Designing an antibody Fv against a Stenotrophomonas head-tail connector protein

An arginine on a helix, with hydrophobic residues close on either side, was the landmark of this site on the head-tail connector protein from Stenotrophomonas. The binder was an antibody Fv. Every structure and outcome below was computed, and none was confirmed by experiment.

Target sequence: MSIPTMMQAKSYLRLIDGDLDAVVILAISAAQAEMDAFIGGDTAALRWPADEDVPGDVTGAALLLLKLHFEESDPERAEQWRAIAQRLLFPYRVASGVKEA

Starting design: VH: DVQLQESGPSLVKPSQTLSLTCSVTGDSISSDFWSWIRKFPGNRLEYMGYVYYKGVTFYNPSLKSRISITRDTSKNQYYLDLNSVTTEDTATYYCANDMYGYWGQGTLVTVSA VL: DIVLTQSPATLSVTPGNSVSLSCRASQSVGKRLHWYQQKSHESPRLLIKFISELESGIPSRFSGSGSGTDFTLSINSVETEDFGMYFCQQLSAISSTFGGGTKLEIK

Folding the sequences together gives this model.
């Protein structure tokens, strides 16, 4: 089960056919990896196994990260989108001794 | 553990730039969100903006043409510059990592001719 | 541009009674809502983070609840040290905003 789902990802990217599905699948995988590394603990897929259980903040952040990994963006804009995504994910972070010291 | 301390002038003249420093101990400012927040007379709190990882900033739109938040990670300090101040900018200014609830003690800045 | 509306503006209570303070957002804020207490001449003190997570060192008589746009801070059996101002804060990546506050006072 992916977050975002393939349907959510293609809707967000405004893709109506399958020509870029392989690229979208890779971008989803990269976005999930980045999100899971940021939040720590159990992965988002484990925390929210059903699509309807995924918090809107988590879906929103995942879609921003997906866009980063799907599109080539200038580095400054990419870091601003990442900051937005990480701020949305902040409530779901597992506390780390390094980050809380 | 984590301590934040504001420093800077307590009196600034209209049209000048208000400049404040936040000194942080017990944690590195190189990551996380580091914010400036002010409290006006009458107990109204206003979020001014933050600086984040790699120097990414966001500013309250009401201040966007006048505000700058910068940092110096080697000194573990971050800064507020507020240009073209008026008496309406008189407030107690706090530095904060509000995601974790760490606040400085606040510094009163009066803007007066 | 998320407006937080706190009510009531002032709440008078006898110590020992329980109270609830309201914070209503103009649009959904997810879990990104904090509650603070601020006494005269002090910095804001974080009570509740992310709607309902009690901050370390805060008495268990404080609790937070709500979802979407409607949020409540509850104080069970108010004590004299609880009097002061209470603020809610939403934390967006673009701009954070605070409610106008509720003053909790004796009587």
């Amino acid at each position: 089960m992916s977050i975002p789902t393939m349907m959510q990802a293609k809707s967000y990217l405004r893709l109506i056919d399958g020509d870029l599905d392989a690229v979208v699948i890779l971008a989803i995988s990269a976005a999930q990896a980045e999100m899971d590394a940021f939040i720590g603990g159990d992965t988002a897929a484990l925390r929210w196994p059903a699509d309807e259980d995924v918090p809107g903040d988590v879906t929103g952040a995942a879609l921003l990260l997906l866009k980063l990994h799907f599109e080539e963006s200038d580095p400054e804009r990419a870091e601003q989108w990442r900051a937005i995504a990480q701020r949305l994910l902040f409530p779901y972070r597992v506390a780390s001794g390094v980050k809380e010291a | 553990d984590v301590q934040l301390q504001e420093s800077g002038p307590s009196l600034v003249k209209p049209s000048q730039t208000l400049s404040l420093t936040c000194s942080v101990t017990g944690d590195s400012i190189s990551s996380d969100f580091w914010s400036w927040i002010r409290k006006f007379p009458g107990n109204r709190l206003e979020y001014m903006g933050y600086v984040y990882y790699k120097g990414v900033t966001f500013y309250n739109p009401s201040l966007k043409s006048r505000i700058s938040i910068t940092r110096d990670t080697s000194k573990n300090q971050y800064y507020l510059d507020l240009n073209s101040v008026t008496t309406e900018d008189t407030a107690t200014y706090y530095c904060a990592n509000d995601m974790y609830g760490y606040w400085g003690q606040g510094t009163l800045v009066t803007v007066s001719a | 541009d998320i407006v937080l509306t706190q009510s009531p503006a002032t709440l008078s209570v006898t110590p020992g009674n329980s109270v609830s303070l309201s914070c209503r957002a103009s649009q959904s804020v997810g879990k990104r809502l904090h509650w603070y207490q601020q006494k005269s001449h002090e910095s804001p003190r974080l009570l509740i983070k992310f709607i309902s997570e009690l901050e370390s060192g805060i008495p268990s008589r404080f609790s937070g609840s709500g979802s979407g746009t409607d949020f409540t801070l509850s104080i069970n059996s108010v004590e004299t040290e609880d009097f002061g101002m209470y603020f809610c804060q939403q934390l967006s990546a673009i701009s954070s905003t605070f409610g106008g506050g509720t003053k909790l006072e004796i009587k």

Numbering runs sequentially along each chain and follows no antibody scheme. The arginine, target R87, initially lay against heavy-chain F33, Y50 and M99 and made a backbone hydrogen bond with light-chain S92. On one side, heavy-chain CDR-H2 covered target residues from E79 to Q86. On the other, CDR-H3 met target F90 and the light chain reached target P91, Y92 and D57. Each step made substitutions in the parent sequence, meaning the best design so far.

1. The thing to know about heavy-chain Y102R + light-chain F50V is that it weakened the predicted interaction. Light-chain F50 had rested on target P91, a favorable pairing of aromatic ring and proline, while heavy-chain Y102 only grazed target E100. Losing the ring was a plausible cost, but the variant could not be placed reliably, and neither substitution was tested alone.

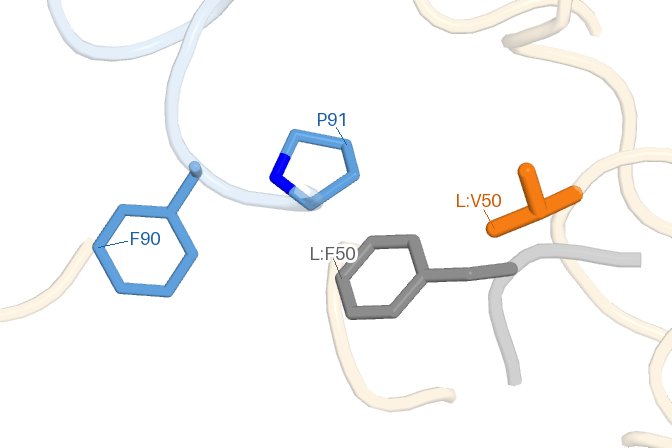
Light-chain F50V beside target F90 and P91, with the old side chain in gray, the new one in orange and target residues in blue. Throughout, dashed lines are the polar contacts of just the one model drawn; the description keeps to bonds found in a majority of the models.

2. On the matter of heavy-chain Y100K + light-chain G30Y, predicted binding improved. Heavy-chain K100 still lay against target F90, as lysine's long hydrocarbon stem allows. In CDR-L1, glycine had scarcely reached target D57, whereas tyrosine covered both G56 and D57. Heavy-chain D98 also gained a salt bridge to target R87. Either the added surface or the charge pair could have helped, and both substitutions were carried forward.

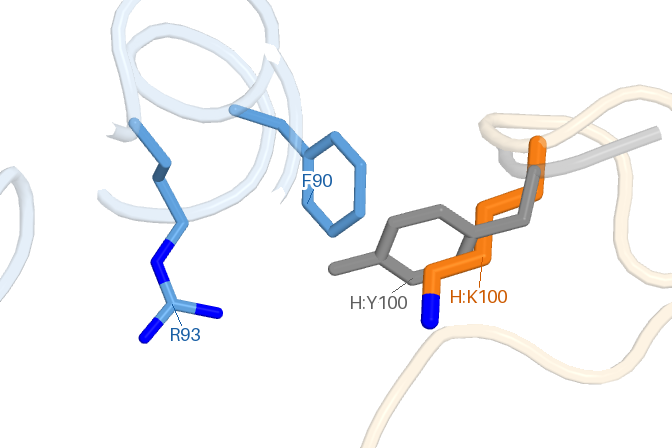
Heavy-chain Y100K beside target F90 and R93.

3. Benchmarked against the parent sequence, the heavy-chain V56T variant ranked lower for predicted binding. This CDR-H2 valine had touched target E79, Q80 and A83, and threonine kept only Q80. Light-chain I94 also left target I84, and light-chain S95 lost its backbone hydrogen bond to target R87. Threonine has nearly the shape of valine, so the spot apparently preferred a methyl group to a hydroxyl.

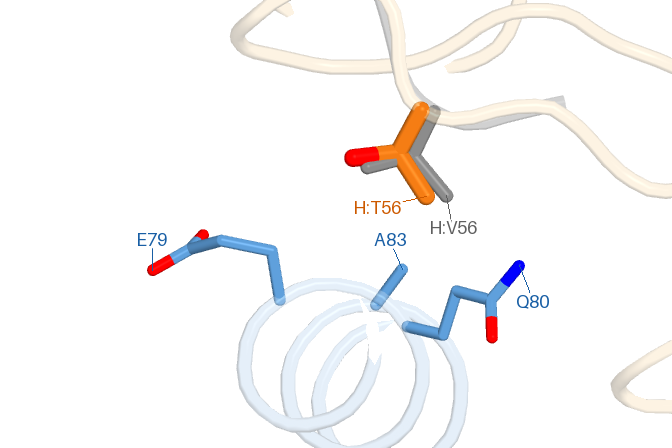
Heavy-chain V56T with target E79, Q80 and A83.

4. The binder bearing heavy-chain Y50D + light-chain F50M + light-chain S95Y was predicted to hold the target less well than the parent sequence. Heavy-chain D50 formed a salt bridge with target R87 in place of tyrosine's packing, but heavy-chain D98 lost its own, so one charge pair seemingly just replaced another. Light-chain M50 kept target P91 and exchanged F90 for Y92, while light-chain Y95 merely brushed target R87.

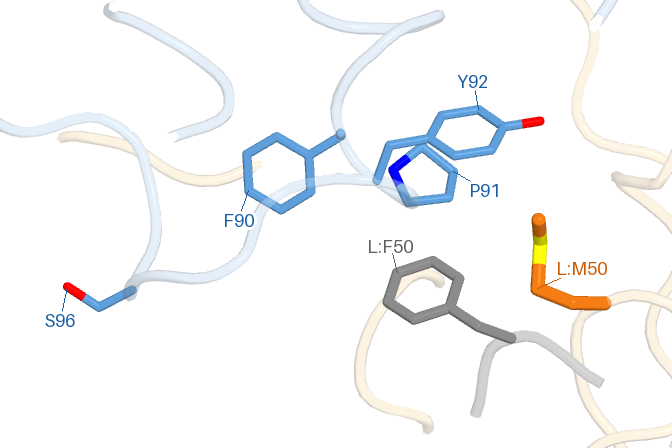
Light-chain F50M near target F90, P91 and Y92.

5. Once the binder acquired light-chain A93P, the modelled complex was about as stable as before. In CDR-L3, alanine had touched target L88, and proline added I84 and R87. Heavy-chain F33 also reached target A83 and Q86. However, the salt bridge from heavy-chain K54 to target E79 disappeared, as did the backbone hydrogen bond from light-chain S95 to target R87. Gains and losses may have cancelled, and the parent sequence stayed unchanged.

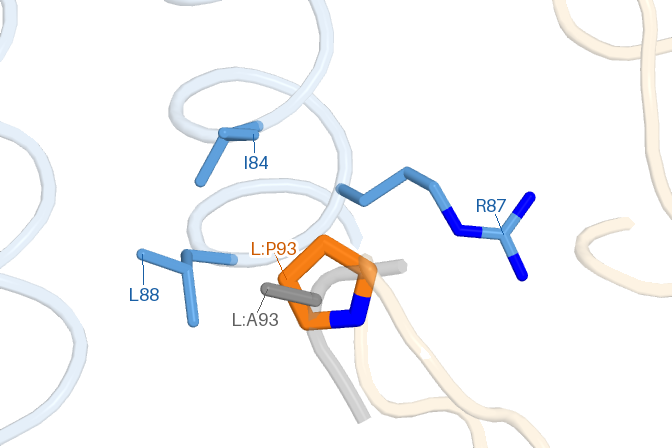
Light-chain A93P with target I84, R87 and L88.

6. I'd call heavy-chain Y50F + heavy-chain F58I + light-chain S95M a predicted loser for binding. Heavy-chain F50 still leaned on target R87 and heavy-chain I58 found target I84, but light-chain M95 made no lasting contact. Heavy-chain K54 and K100 lost their packing on target E79 and F90, respectively. New hydrogen bonds, from heavy-chain Y47 to target R87 and heavy-chain T57 to target Q80, evidently did not compensate.

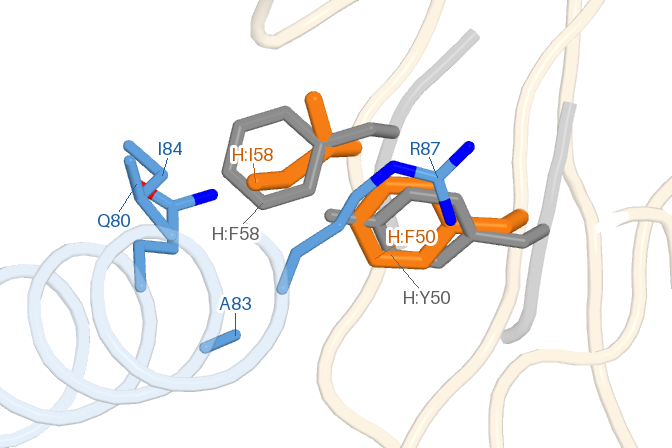
Heavy-chain F58I + Y50F with target Q80, A83, I84 and R87.

7. The thing to know about heavy-chain Y52M is that it greatly weakened the predicted interaction. This CDR-H2 tyrosine had lain against target A83 and Q86 and hydrogen-bonded to Q86. Methionine offers neither a flat ring nor a hydroxyl, which probably mattered, although no dependable structure emerged to show its contacts.

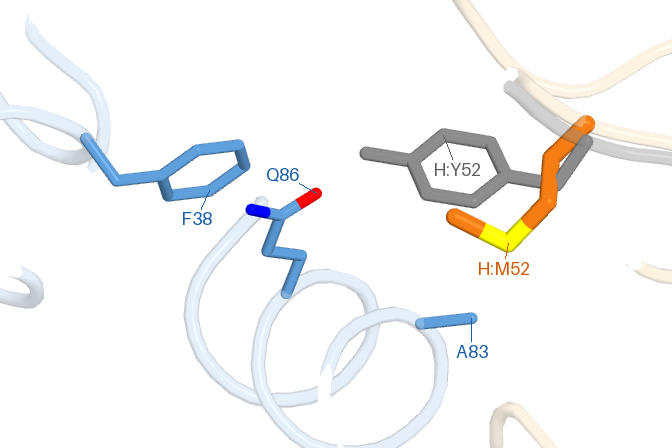
Heavy-chain Y52M, laid onto the earlier design's pose, near target F38, A83 and Q86.

8. With heavy-chain Y50F + light-chain S95T, predicted binding suffered badly. Both original residues had engaged target R87, the tyrosine by packing and the serine through a backbone hydrogen bond. Removing a hydroxyl and adding a methyl looked conservative, yet the binding geometry became uncertain. The contacts did not explain why the loss exceeded that of step 6, which shared heavy-chain Y50F.

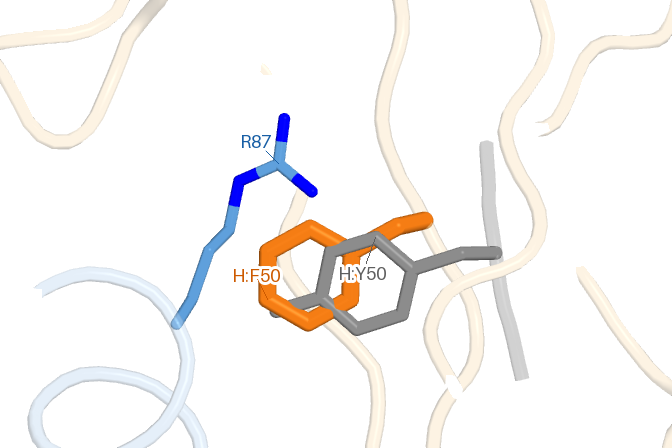
Heavy-chain Y50F beside target R87.

9. Benchmarked against the parent sequence, heavy-chain K100R + light-chain K31R + light-chain S92G ranked far higher for predicted binding. Heavy-chain R100 stayed on target F90, despite the nearby positive charge of target R93. Light-chain R31 kept target Y92 and added P91, perhaps because arginine's flat end lies well against rings. Light-chain G92 preserved the backbone hydrogen bond to target R87, which needs no binder side chain. Heavy-chain F33 spread onto target A83 and Q86, and heavy-chain Y52 onto target R82. The heavy-chain K54 salt bridge and light-chain S95 hydrogen bond were lost, so neither seemed essential. No single substitution could be credited, and all three were carried forward.

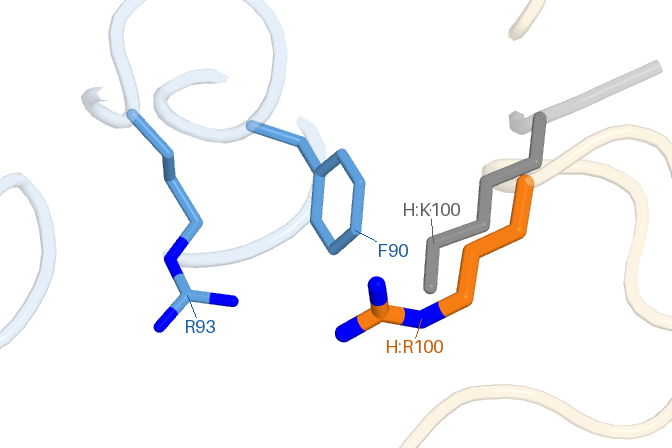
Heavy-chain K100R beside target F90 and R93.

10. The binder bearing light-chain A93P was predicted to hold the target better than the new parent sequence. Proline kept alanine's contacts with target I84 and L88 and added a backbone hydrogen bond to target R87. Proline has no backbone NH to donate, so its rigid ring presumably positioned a carbonyl as the acceptor. The same substitution had been neutral in step 5, and the newly adjacent light-chain G92 may have made the difference. This time it was kept.

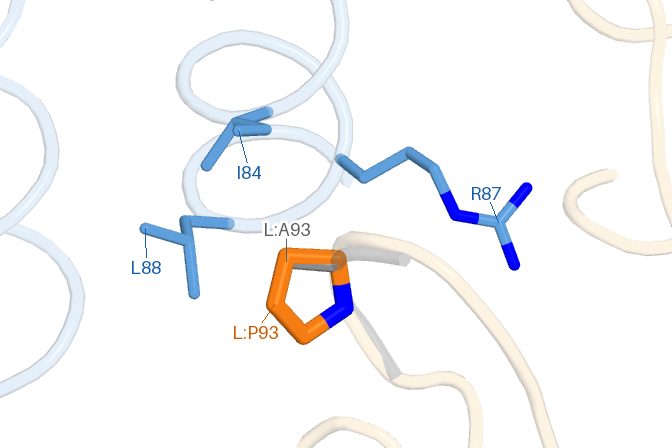
Light-chain A93P with target I84, R87 and L88.

11. Once the binder acquired heavy-chain Y50K, the complex was expected to be much less stable. A ring lying against target R87 gave way to a flexible, positively charged side chain. Lost packing and repulsion from the arginine were both reasonable explanations, though the variant had no reliable placement.

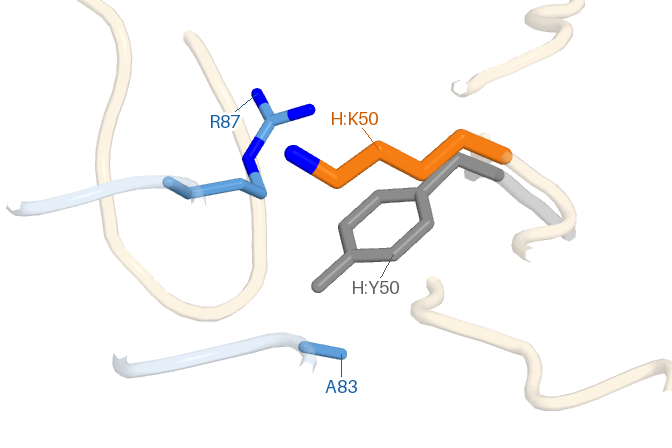
Heavy-chain Y50K, laid onto the earlier design's pose, near target A83 and R87.

12. I'd call heavy-chain Y52L a major loss for predicted binding. Tyrosine had spanned target R82, A83 and Q86, while leucine reached only A83 and gave up the hydrogen bond to Q86. Heavy-chain F33 also slipped off target A83 and F90, and heavy-chain V56 off target E79. The heavy-chain K54 salt bridge returned without rescuing the design. Together with step 7, this suggested that hydrophobic bulk alone could not replace the tyrosine.

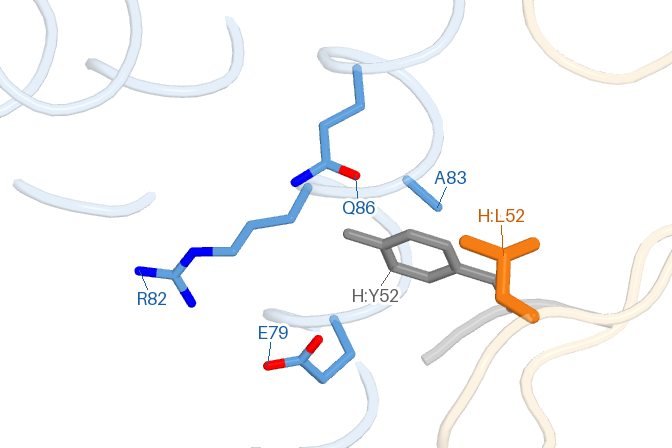
Heavy-chain Y52L with target E79, R82, A83 and Q86.

13. The thing to know about light-chain Y30I is that it sharply weakened the predicted interaction. Isoleucine touched target G56 and D57 just as tyrosine had, so the contacts did not explain the drop. One possibility was that a flat ring covered the exposed backbone at the target's glycine better than a branched side chain could.

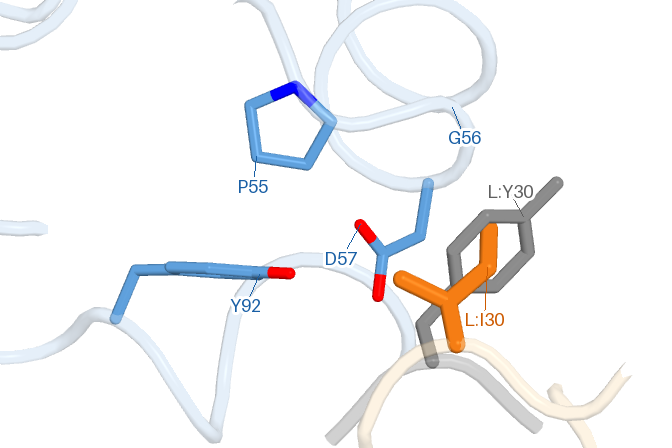
Light-chain Y30I near target P55, G56, D57 and Y92.

14. On the matter of heavy-chain Y50K + light-chain F50I, predicted binding suffered severely. The pair removed one aromatic ring from target R87 and another from target F90 and P91, and no trustworthy complex emerged. Since heavy-chain Y50K had been very damaging alone, the result said little about the isoleucine.

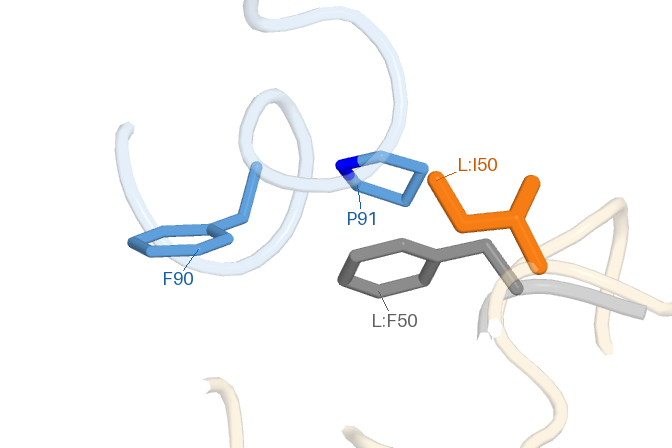
Light-chain F50I, laid onto the earlier design's pose, beside target F90 and P91.

15. Compared with the parent sequence, heavy-chain F33I + heavy-chain F58S + light-chain E53Q ranked far lower for predicted binding. Heavy-chain F33, in CDR-H1, had stretched across target A83, Q86, R87 and F90, and isoleucine retained only F90. Heavy-chain S58 let go of target Q80 and I84, and light-chain P93 lost its hydrogen bond to target R87. Light-chain position 53 skimmed target P91 before and after, so the missing rings were the likelier cause.

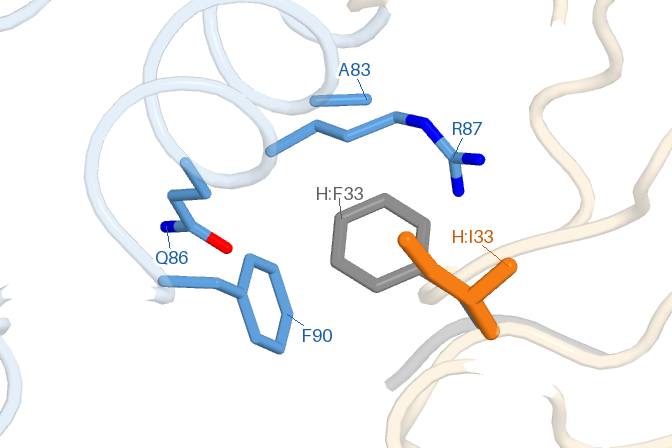
Heavy-chain F33I with target A83, Q86, R87 and F90.

16. The binder bearing heavy-chain F33N + K54N + D98E was predicted to hold the target far less well than the parent sequence. Heavy-chain F33 had covered the middle of the site, heavy-chain K54 had touched target E79, and heavy-chain D98 had paired with target R87. A small polar residue probably could not replace the ring, and a longer acid may have misplaced the charge. Without a credible structure, both ideas remained inferences.

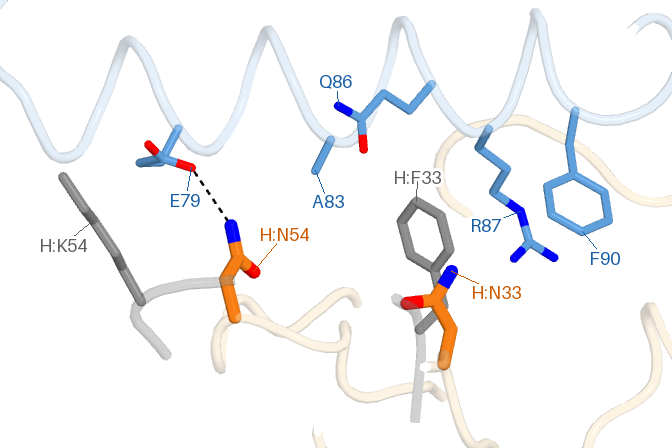
Heavy-chain F33N + K54N with target E79, A83, Q86, R87 and F90.

17. Once the binder acquired heavy-chain Y52I + heavy-chain M99L + light-chain K49Y, the complex was computed to be far less stable. Heavy-chain M99 had nestled against target R87 and F90, while light-chain K49, in the framework, hardly reached target E100. The new contacts could not be established. Given steps 7 and 12, losing heavy-chain Y52 could have accounted for the result, though the other substitutions may have contributed.

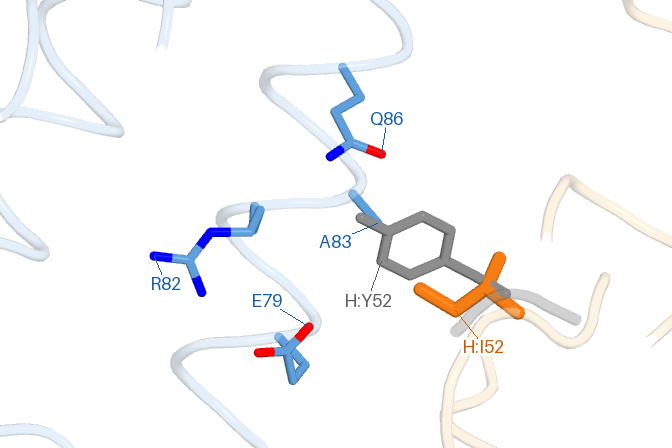
Heavy-chain Y52I with target E79, R82, A83 and Q86.

18. I'd call heavy-chain D32Y + light-chain R32N a large setback for predicted binding. Light-chain R32 had formed a salt bridge with target D57 and lain along target L88 and P91. The shorter, neutral asparagine kept only P91 and added a hydrogen bond to the backbone of target R87. Heavy-chain Y32 settled on target F90, but heavy-chain F33 lost that contact, and light-chain P93 lost its hydrogen bond. The additions apparently did not repay the losses.

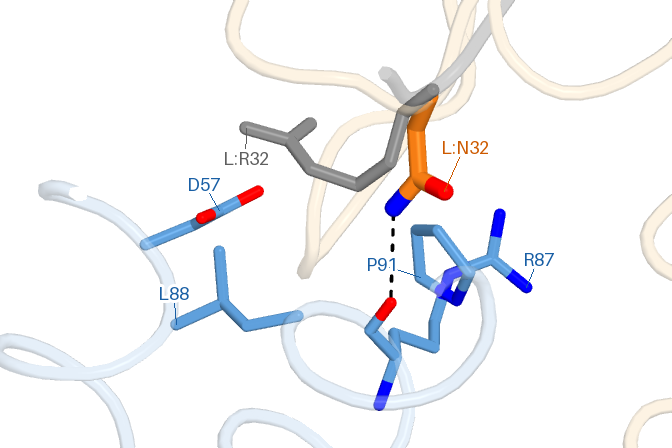
Light-chain R32N with target D57, R87, L88 and P91.

The best design overall came from step 10 and was predicted to bind far better than the start. It carried heavy-chain Y100R and light-chain G30Y + K31R + S92G + A93P.

Final design: VH: DVQLQESGPSLVKPSQTLSLTCSVTGDSISSDFWSWIRKFPGNRLEYMGYVYYKGVTFYNPSLKSRISITRDTSKNQYYLDLNSVTTEDTATYYCANDMRGYWGQGTLVTVSA VL: DIVLTQSPATLSVTPGNSVSLSCRASQSVYRRLHWYQQKSHESPRLLIKFISELESGIPSRFSGSGSGTDFTLSINSVETEDFGMYFCQQLGPISSTFGGGTKLEIK

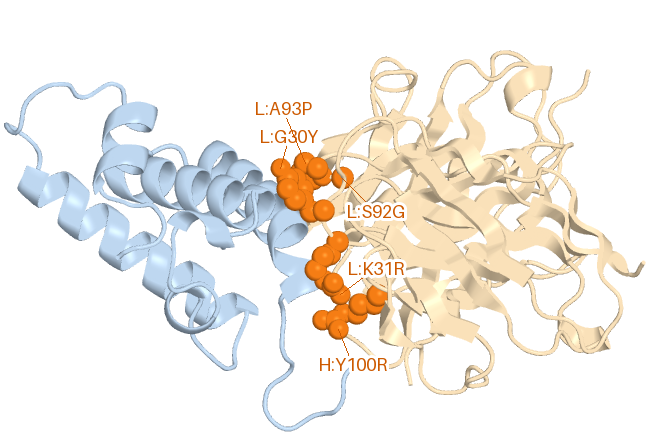
The whole final complex, with the target in pale blue, the binder in pale orange and the side chains that differ from the start as orange spheres.

The predictions favored a binder that enclosed target R87, with heavy-chain F33, Y50 and M99 packed around it, heavy-chain D98 pairing with its charge, and light-chain G92 and P93 supplying backbone hydrogen bonds. Along target E79 to Q86, they favored tyrosine at heavy-chain position 52 and nonpolar valine at heavy-chain position 56. Over target G56 and D57, they preferred tyrosine at light-chain position 30. Single substitutions supported these last three choices.

Evidence from combined substitutions was less direct. It pointed to arginines at heavy-chain position 100 and light-chain position 31, along with light-chain F50, against target F90 to Y92. It also favored light-chain R32 opposite target D57, and heavy-chain F58 on target Q80 and I84.

The predictions argued against replacing interface rings with aliphatic or small polar side chains, placing lysine at heavy-chain position 50 beside target R87, and trading established packing for a salt bridge. They favored proline at light-chain position 93 only after other positions had changed, so a neutral substitution was worth revisiting in a new parent sequence.